The binder covers a patch where strands and a helix meet on a LytR/AlgR family response regulator from the Terrabacteria group. The patch has a hydrophobic center, with arginines and lysines along its helical edge.

Target sequence: MDVEIERIGEGEKELVLIRCRAVTDEVREIADFVKSRQGRLMGVLEGMQYEVPLPDVHYIESVDGRTFLYTKDQVFETPYRIYELENRLAGKQFLRISKSMLLNLMKVGSIRPAFNGRFVAVLRSGEEVIVSRSYVKGLKAALRGE

Starting minibinder: DDPYLTPVQLRNRNEMREEFGDYPEIDAAFDAAGDRPTRSEYTDVMRVIYDVMFGEFGFPFSFSFQ

Computed backbone of the complex, before any changes:
């Protein structure tokens, strides 16, 4: 894959364009890196501040008025409210799936119904999260790319 | 053995109809199962709901009352 860098005028919109015959795993990794450079959230763990890349976040949960970013190995607290994050992350592959949770759609492996009429998103990590009934139609639309 | 839904399960069933019954295929599935379905009759409804909502994505259907 060749790389070309073009300088543009101040009035032109910057972009990264990947010209490929197929979206391979390599192409996806490059695109994910570019997205992570432009998308980070401040998180606190053991009193230390971190810039948490969005692709590392599996889901975001509000618990007792506090907001948490869940990654593979760690949980960070963030100062933002879940509704602020929903707005800020609109169009960035995060979706509200309940009153208390935003889900990274890139992490979803499958959906199944649960007993009591709820739906379960099974993440590629094997972790399961509950999709509230009123959010299921939005999840369908998002999985279609709408 | 195919017991009727319990009162808690019926409440959940009614909430599911309220949420998804605007789809004609789902509404018809609720009608076919009746007002007091058995577990197997309601599983058929849940399969229709799943097929309408997520069938195009190829995920396997599973459902239990546990």
């Amino acid at each position: 894959m060749d790389v070309e860098i073009e300088r543009i005028g101040e009035g032109e919109k910057e972009l990264v364009l990947i010209r490929c015959r197929a979206v391979t795993d390599e192409v996806r990794e490059i695109a994910d890196f570019v997205k992570s450079r432009q998308g980070r959230l401040m998180g606190v763990l053991e009193g230390m501040q971190y810039e948490v890349p969005l692709p590392d976040v599996h889901y975001i949960e509000s618990v007792d008025g506090r907001t948490f970013l869940y990654t593979k190995d760690q949980v960070f607290e963030t100062p933002y409210r879940i509704y602020e994050l929903e707005n800020r992350l609109a169009g960035k592959q995060f979706l509200r799936i309940s009153k208390s949770m935003l889900l990274n759609l890139m992490k979803v492996g499958s959906i199944r119904p649960a007993f009591n009429g709820r739906f379960v998103a099974v993440l590629r990590s094997g972790e399961e999260v509950i999709v509230s009934r009123s959010y299921v139609k939005g999840l369908k639309a998002a999985l279609r790319g709408e | 053995d195919d017991p009727y839904l319990t009162p808690v399960q019926l409440r959940n069933r009614n909430e599911m109809r309220e949420e998804f019954g605007d789809y004609p295929e789902i509404d018809a599935a609720f009608d076919a199962a009746g007002d007091r379905p058995t577990r197997s009759e309601y599983t058929d409804v849940m399969r229709v709901i799943y097929d309408v909502m997520f069938g195009e994505f190829g995920f396997p259907f599973s459902f239990s009352f546990q």

The binder has 66 residues, so every residue numbered above 100 here is the target's. All structures and outcomes come from computation, with nothing measured at the bench. Each variant is made from, and compared with, the best design so far, called the incumbent.

Problem. Asn12, in the binder's first helix, rests against the target's loop residue Asn116. What does Asn12Asp do?

Solution. The mutation is expected to enhance affinity, and this variant becomes the incumbent. Asp12 still touches Asn116, so the contacts offer no explanation, though a negative charge may suit nearby Arg133.

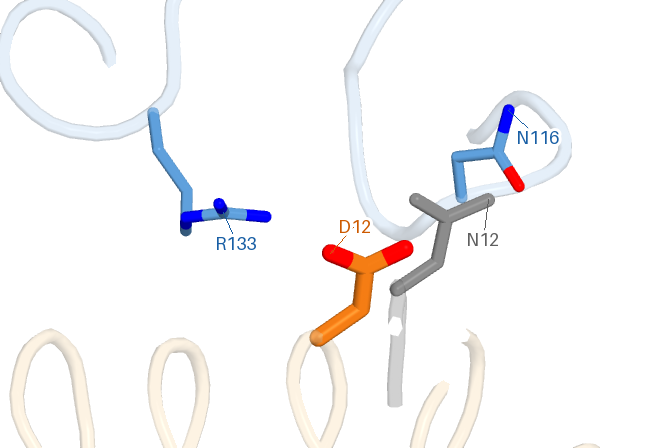
Asn12Asp, with the old side chain in gray, the new in orange, and target Asn116 and Arg133 in blue. Here and below, any dashes link polar atoms that lie close in one sampled model; the description keeps to bonds found in a majority of the models.

Problem. One turn along, Met16 lies against target Gly117 and Arg133. How does Met16Glu fare?

Solution. Expected affinity is greatly reduced. No reliable bound arrangement emerges, perhaps because this sheltered position tolerates a charge poorly.

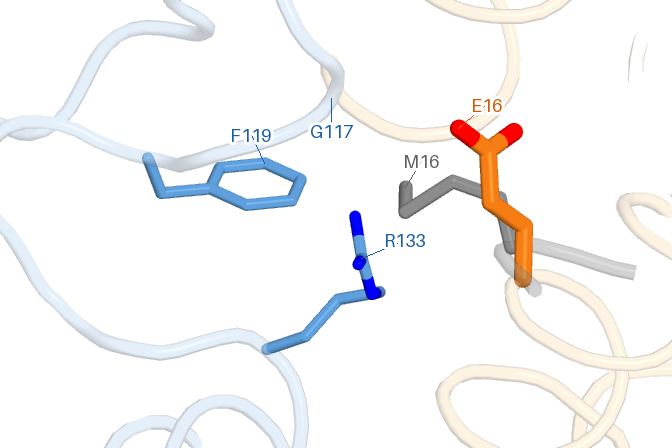
Met16Glu, overlaid on the incumbent's pose, with target Gly117, Phe119 and Arg133.

Problem. Glu19, also in the first helix, touches Arg133 and Ser134, and its backbone hydrogen-bonds to Lys137. What follows from Glu19Ala?

Solution. It is expected to reduce affinity. Alanine keeps the backbone bond and the Arg133 contact but misses Ser134, while binder Tyr50 loses its hydrogen bond to Ile111. A long acidic side chain probably suits this basic edge better.

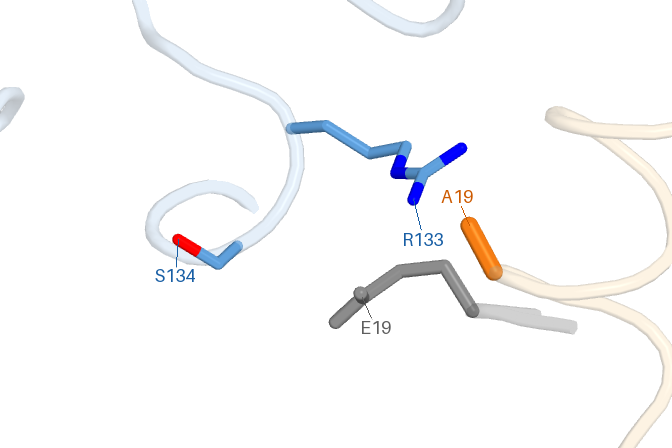
Glu19Ala beside target Arg133 and Ser134.

Problem. What if Glu19Arg replaces that same glutamate beside Arg133, Ser134 and Lys137?

Solution. A large reduction in affinity is expected. Arginine retains the glutamate's contacts, so the likely cause is repulsion from the target's Arg133 and Lys137.

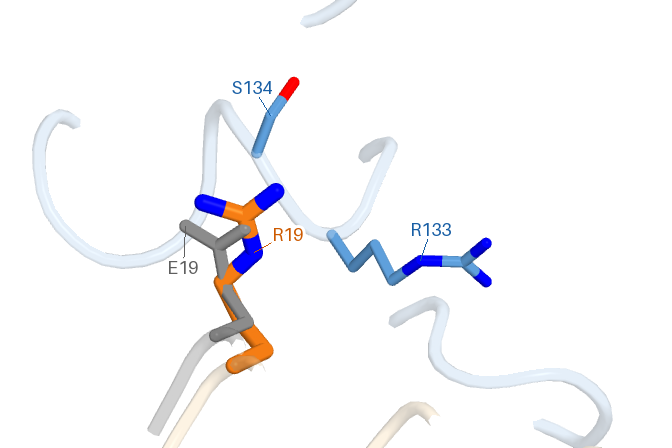
Glu19Arg beside target Arg133 and Ser134.

Problem. Tyr50, in the binder's third helix, touches Pro113 and hydrogen-bonds to the backbone of Ile111. What happens when Tyr50Phe removes its hydroxyl?

Solution. Affinity is expected to be enhanced, and Phe50 joins Asp12 in the incumbent. The hydrogen bond is gone, and the ring lies against both Ile111 and Pro113. Nonpolar packing may be worth more here than a bond that requires the hydroxyl to shed water.

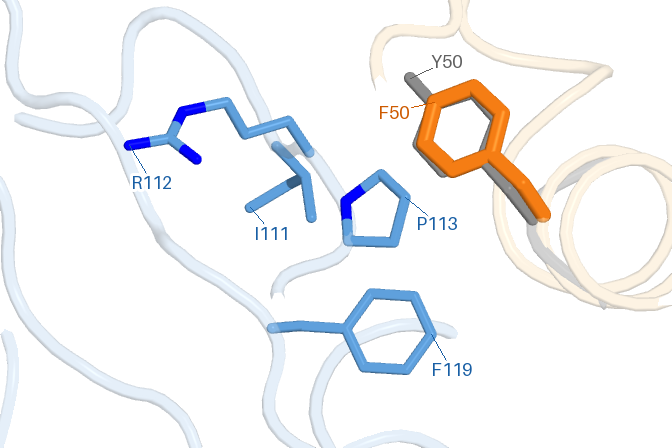
Tyr50Phe among target Ile111, Arg112, Pro113 and Phe119.

Problem. Phe50 covers Ile111 and Pro113; Phe54 nestles among Ile111, Phe119, Val136, Leu139, Lys140 and Leu143; Ser62 grazes Arg112 and Pro113. What do Phe50Trp, Phe54Arg and Ser62Thr do together?

Solution. They are expected to reduce affinity sharply. The complex cannot be modelled with confidence. Burying arginine in the hydrophobic center is the likeliest cause, though no mutation is tested alone.

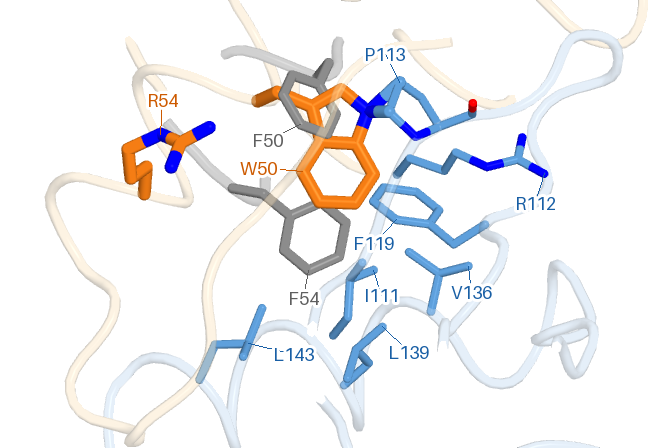
Phe50Trp and Phe54Arg with target residues including Ile111, Phe119, Val136 and Leu143.

Problem. Met16 contacts Gly117 and Arg133. How does a shorter, neutral amide fare in Met16Asn?

Solution. This variant is expected to have reduced affinity. Asn16 hydrogen-bonds to Arg133 but leaves Gly117, and binder Met53 and Glu56 lose their polar links to Lys140. In this background, the new bond apparently does not repay those losses.

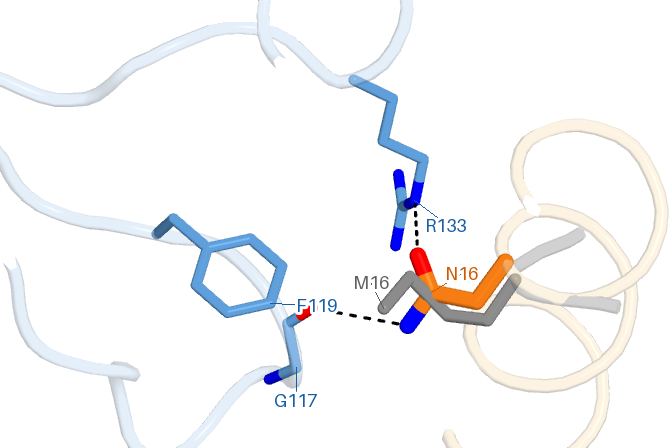
Met16Asn near target Gly117, Phe119 and Arg133.

Problem. Asp51, in the third helix, has no lasting contact with the target. What comes of Asp51Asn?

Solution. Expected affinity is essentially unchanged, and the incumbent stays. Asn51 finds no steady partner either, which probably explains why the charge matters little.

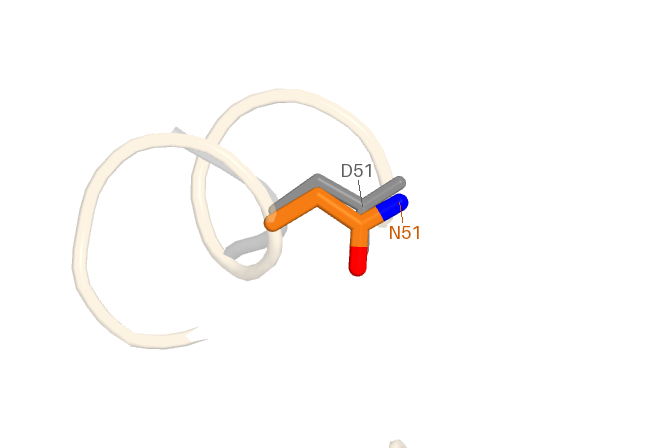
Asp51Asn, with no target residue close enough to draw.

Problem. The binder's loop residue Asp22 forms a salt bridge with Lys137. What is the effect of Asp22Ile?

Solution. The swap is expected to reduce affinity. Isoleucine only brushes Lys137. Binder Glu19 now pairs with that lysine, but seemingly does not make up for the original bridge.

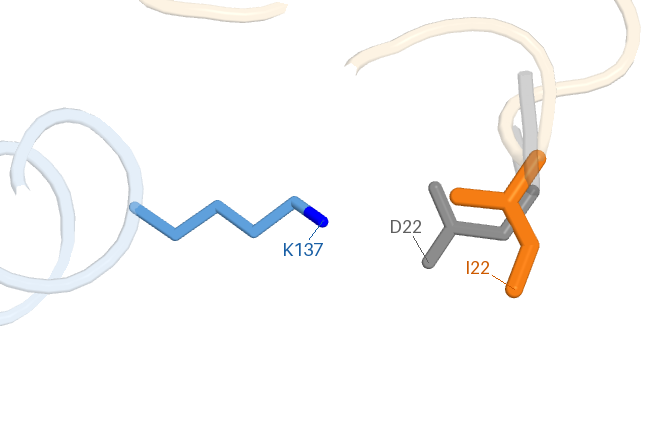
Asp22Ile next to target Lys137.

Problem. Phe20, in the first helix, sits against Phe119, Arg133, Val136 and Lys137. What happens when Phe20Tyr adds a hydroxyl?

Solution. Reduced affinity is expected. Tyr20 hydrogen-bonds to the Gly117 backbone and keeps Phe119 and Val136, but gives up Arg133 and Lys137. Accommodating the hydroxyl may draw the ring out of a better position.

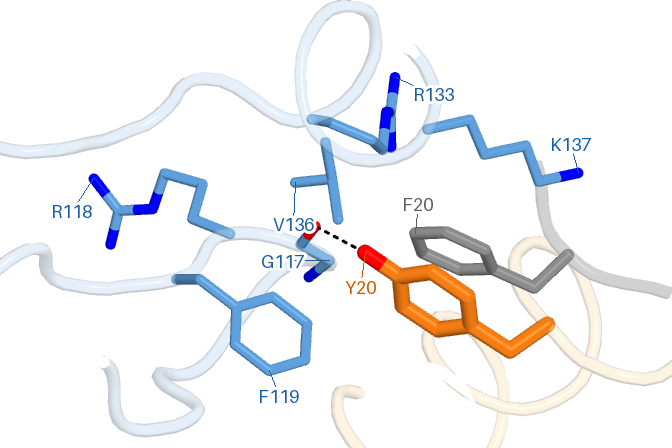
Phe20Tyr with target residues including Gly117, Phe119, Arg133 and Val136.

Problem. Phe50 meets Ile111 and Pro113, Met53 leans on Val136 and Lys140, and Glu56 forms salt bridges with Lys140 and Arg144. How does combining Phe50Val, Met53Leu and Glu56Ile turn out?

Solution. The combination is expected to reduce affinity greatly. Its placement on the target is uncertain. Losing both an aromatic ring and an acid could undermine the third helix's grip, but the effects cannot be separated.

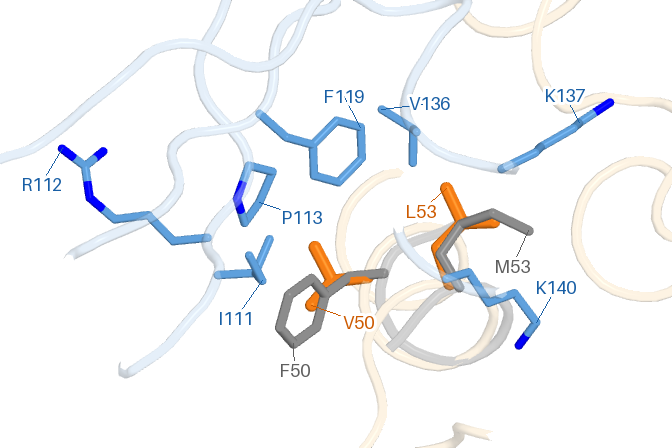
Met53Leu and Phe50Val, overlaid on the incumbent's pose, near target Ile111, Pro113, Val136 and Lys140.

Problem. Phe63, in the binder's tail, lies over Pro113 and Ala114. What does Phe63Ala do?

Solution. Trimming the ring is expected to reduce affinity. Alanine scarcely reaches Pro113, suggesting that the ring provides useful cover for this strand.

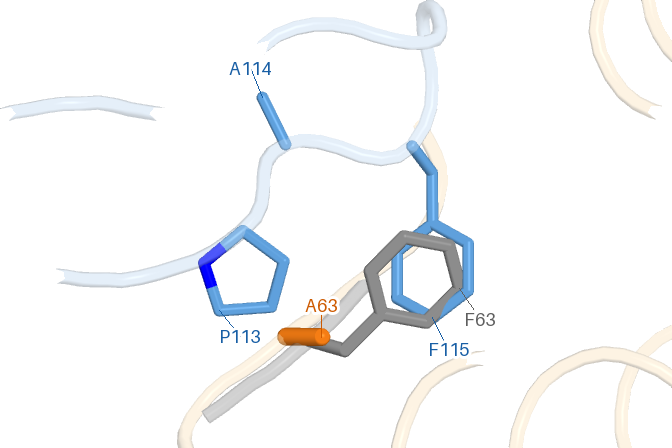
Phe63Ala by target Pro113, Ala114 and Phe115.

Problem. Met16 touches Gly117 and Arg133, Glu56 pairs with Lys140 and Arg144, and the tail's Phe65 meets Phe115. What results from Met16Gln, Glu56Tyr and Phe65Leu?

Solution. Affinity is expected to be much reduced. The binder shifts, with Gln16 hydrogen-bonding to the Gly117 backbone, Leu65 staying on Phe115, and Tyr56 lacking a stable partner. The lost salt bridges plausibly contribute, although their share is unknown.

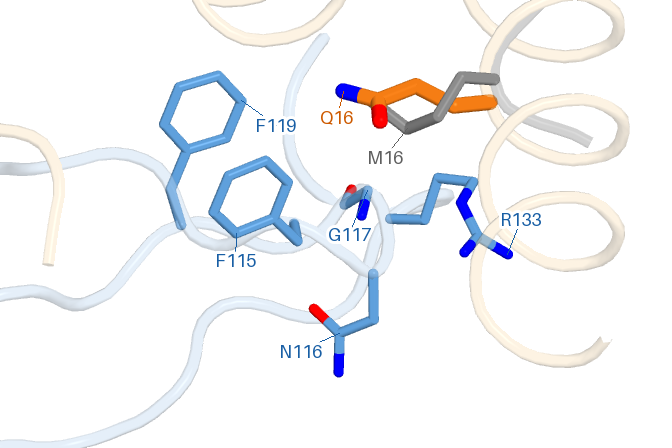
Met16Gln near target Phe115, Asn116, Gly117, Phe119 and Arg133.

Problem. Phe63Met puts a flexible nonpolar chain where the ring meets Pro113 and Ala114. How does it compare?

Solution. It is expected to reduce affinity. Methionine only skims both residues. Together with the alanine result, this suggests that a broad, flat side chain fits here.

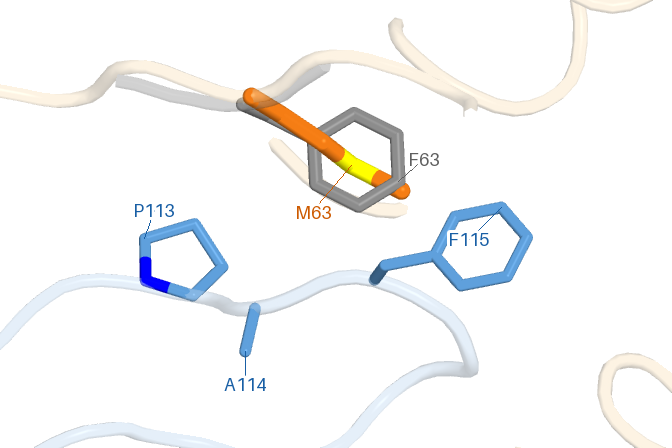
Phe63Met by target Pro113, Ala114 and Phe115.

Problem. Met16 adjoins Gly117 and Arg133, the loop residue Tyr23 rests on Lys137, and Phe50 covers Ile111 and Pro113. What about Met16Asp, Tyr23Asp and Phe50Thr together?

Solution. A steep reduction in affinity is expected. Asp16 forms a salt bridge with Arg133, Asp23 disengages, and Thr50 touches Pro113 and Phe119 but not Ile111. Polar links to Lys140 also disappear. Shrinking so many large side chains probably sacrifices too much packing.

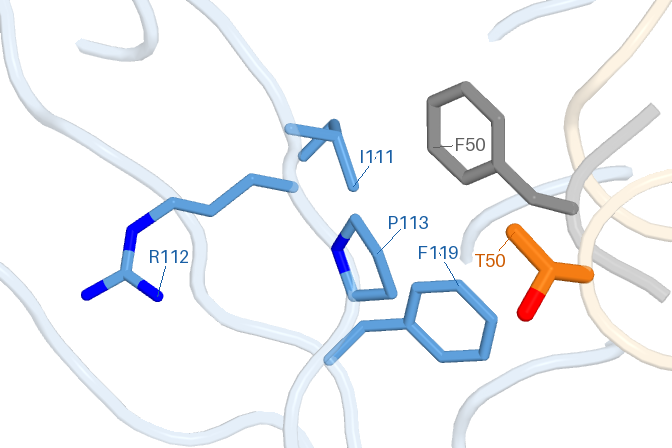
Phe50Thr among target Ile111, Arg112, Pro113 and Phe119.

Problem. Arg11 in the first helix has no steady target partner, Met16 touches Gly117 and Arg133, and Pro60 in the tail grazes Ile111. What do Arg11Gln, Met16Asn and Pro60Glu do together?

Solution. They are expected to enhance affinity, and all three enter the incumbent. Asn16 hydrogen-bonds to Arg133, while Gln11 and Glu60 add no contacts. Binder Asp12 gains a hydrogen bond to the Asn116 backbone, and both it and Tyr42 now touch Phe115. Since Met16Asn alone is unfavorable, one or both companions seem to matter, perhaps by making the binder more negative opposite a basic surface.

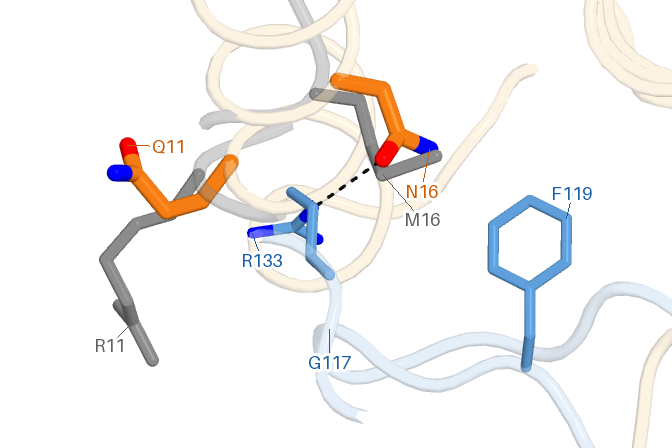
Met16Asn and Arg11Gln with target Gly117, Phe119 and Arg133.

Problem. Glu19 now touches Arg133 and keeps its backbone bond to Lys137. What happens when Glu19Asp shortens it?

Solution. The mutation is expected to reduce affinity strongly. Asp19 keeps those contacts and even adds a salt bridge to Arg133, while binder Phe20 leaves Lys137. The contacts hardly explain so large an effect, though aspartate's weaker preference for helices may contribute.

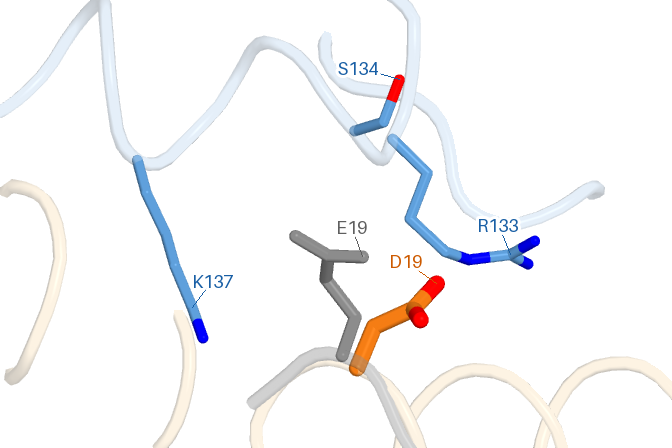
Glu19Asp beside target Arg133, Ser134 and Lys137.

Problem. Asn16 hydrogen-bonds to Arg133. What follows when Asn16Asp makes it an acid?

Solution. Expected affinity is reduced. Asp16 forms a salt bridge with Arg133, but binder Asp12 loses its contact with Phe115 and its hydrogen bonds to the Asn116 and Gly117 backbones. Acids one helical turn apart may repel each other in this confined space.

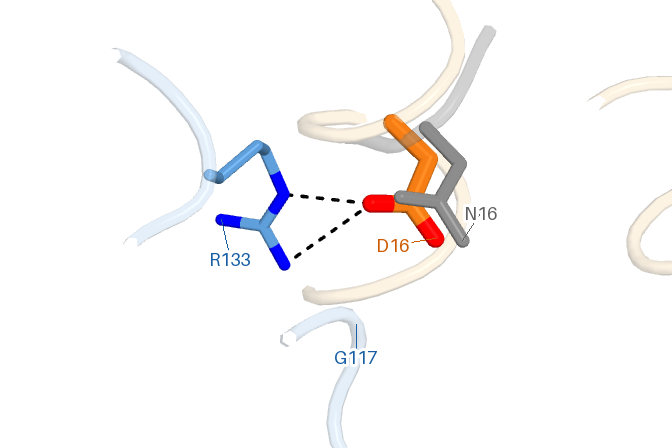
Asn16Asp near target Gly117 and Arg133.

The best design overall carries Arg11Gln, Asn12Asp, Met16Asn, Tyr50Phe and Pro60Glu. Its interface is modelled with confidence, and its expected affinity is greatly enhanced over the start.

Final sequence: DDPYLTPVQLQDRNENREEFGDYPEIDAAFDAAGDRPTRSEYTDVMRVIFDVMFGEFGFEFSFSFQ

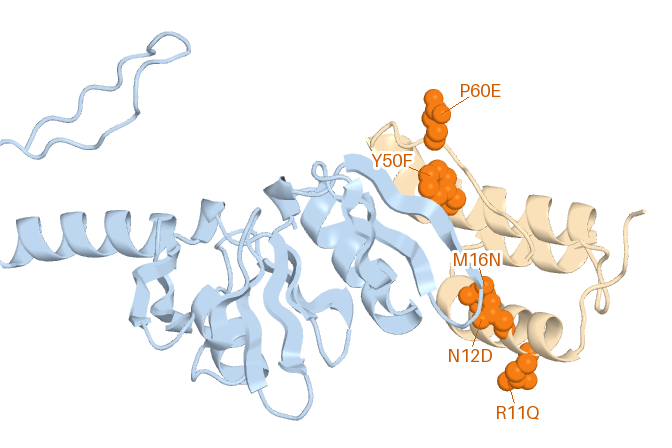
The final complex, with the target pale blue, the binder pale orange, and side chains that differ from the start as orange spheres.

Against this target, the predictions favor nonpolar aromatic rings over the hydrophobic center and strands: binder Phe20 on Phe119 and Val136, Phe54 among Ile111, Leu139 and Leu143, and Phe63 across Pro113 to Phe115. They prefer phenylalanine to tyrosine at both 20 and 50. Along the basic edge they favor acids, with Asp12 and specifically glutamate at 19 near Arg133, Asp22 by Lys137, and Glu56 by Lys140 and Arg144. The cases for Phe54 and Glu56 rest on their contacts and on combined mutations only. Position 16 does best uncharged, with asparagine favored only in the company of Gln11 and Glu60.

The predictions argue against an acid at 16, a positive charge at 19, and removing the rings or acids that already fit. They also caution against judging a mutation by a new hydrogen bond or salt bridge alone, since such gains often come with lost contacts nearby.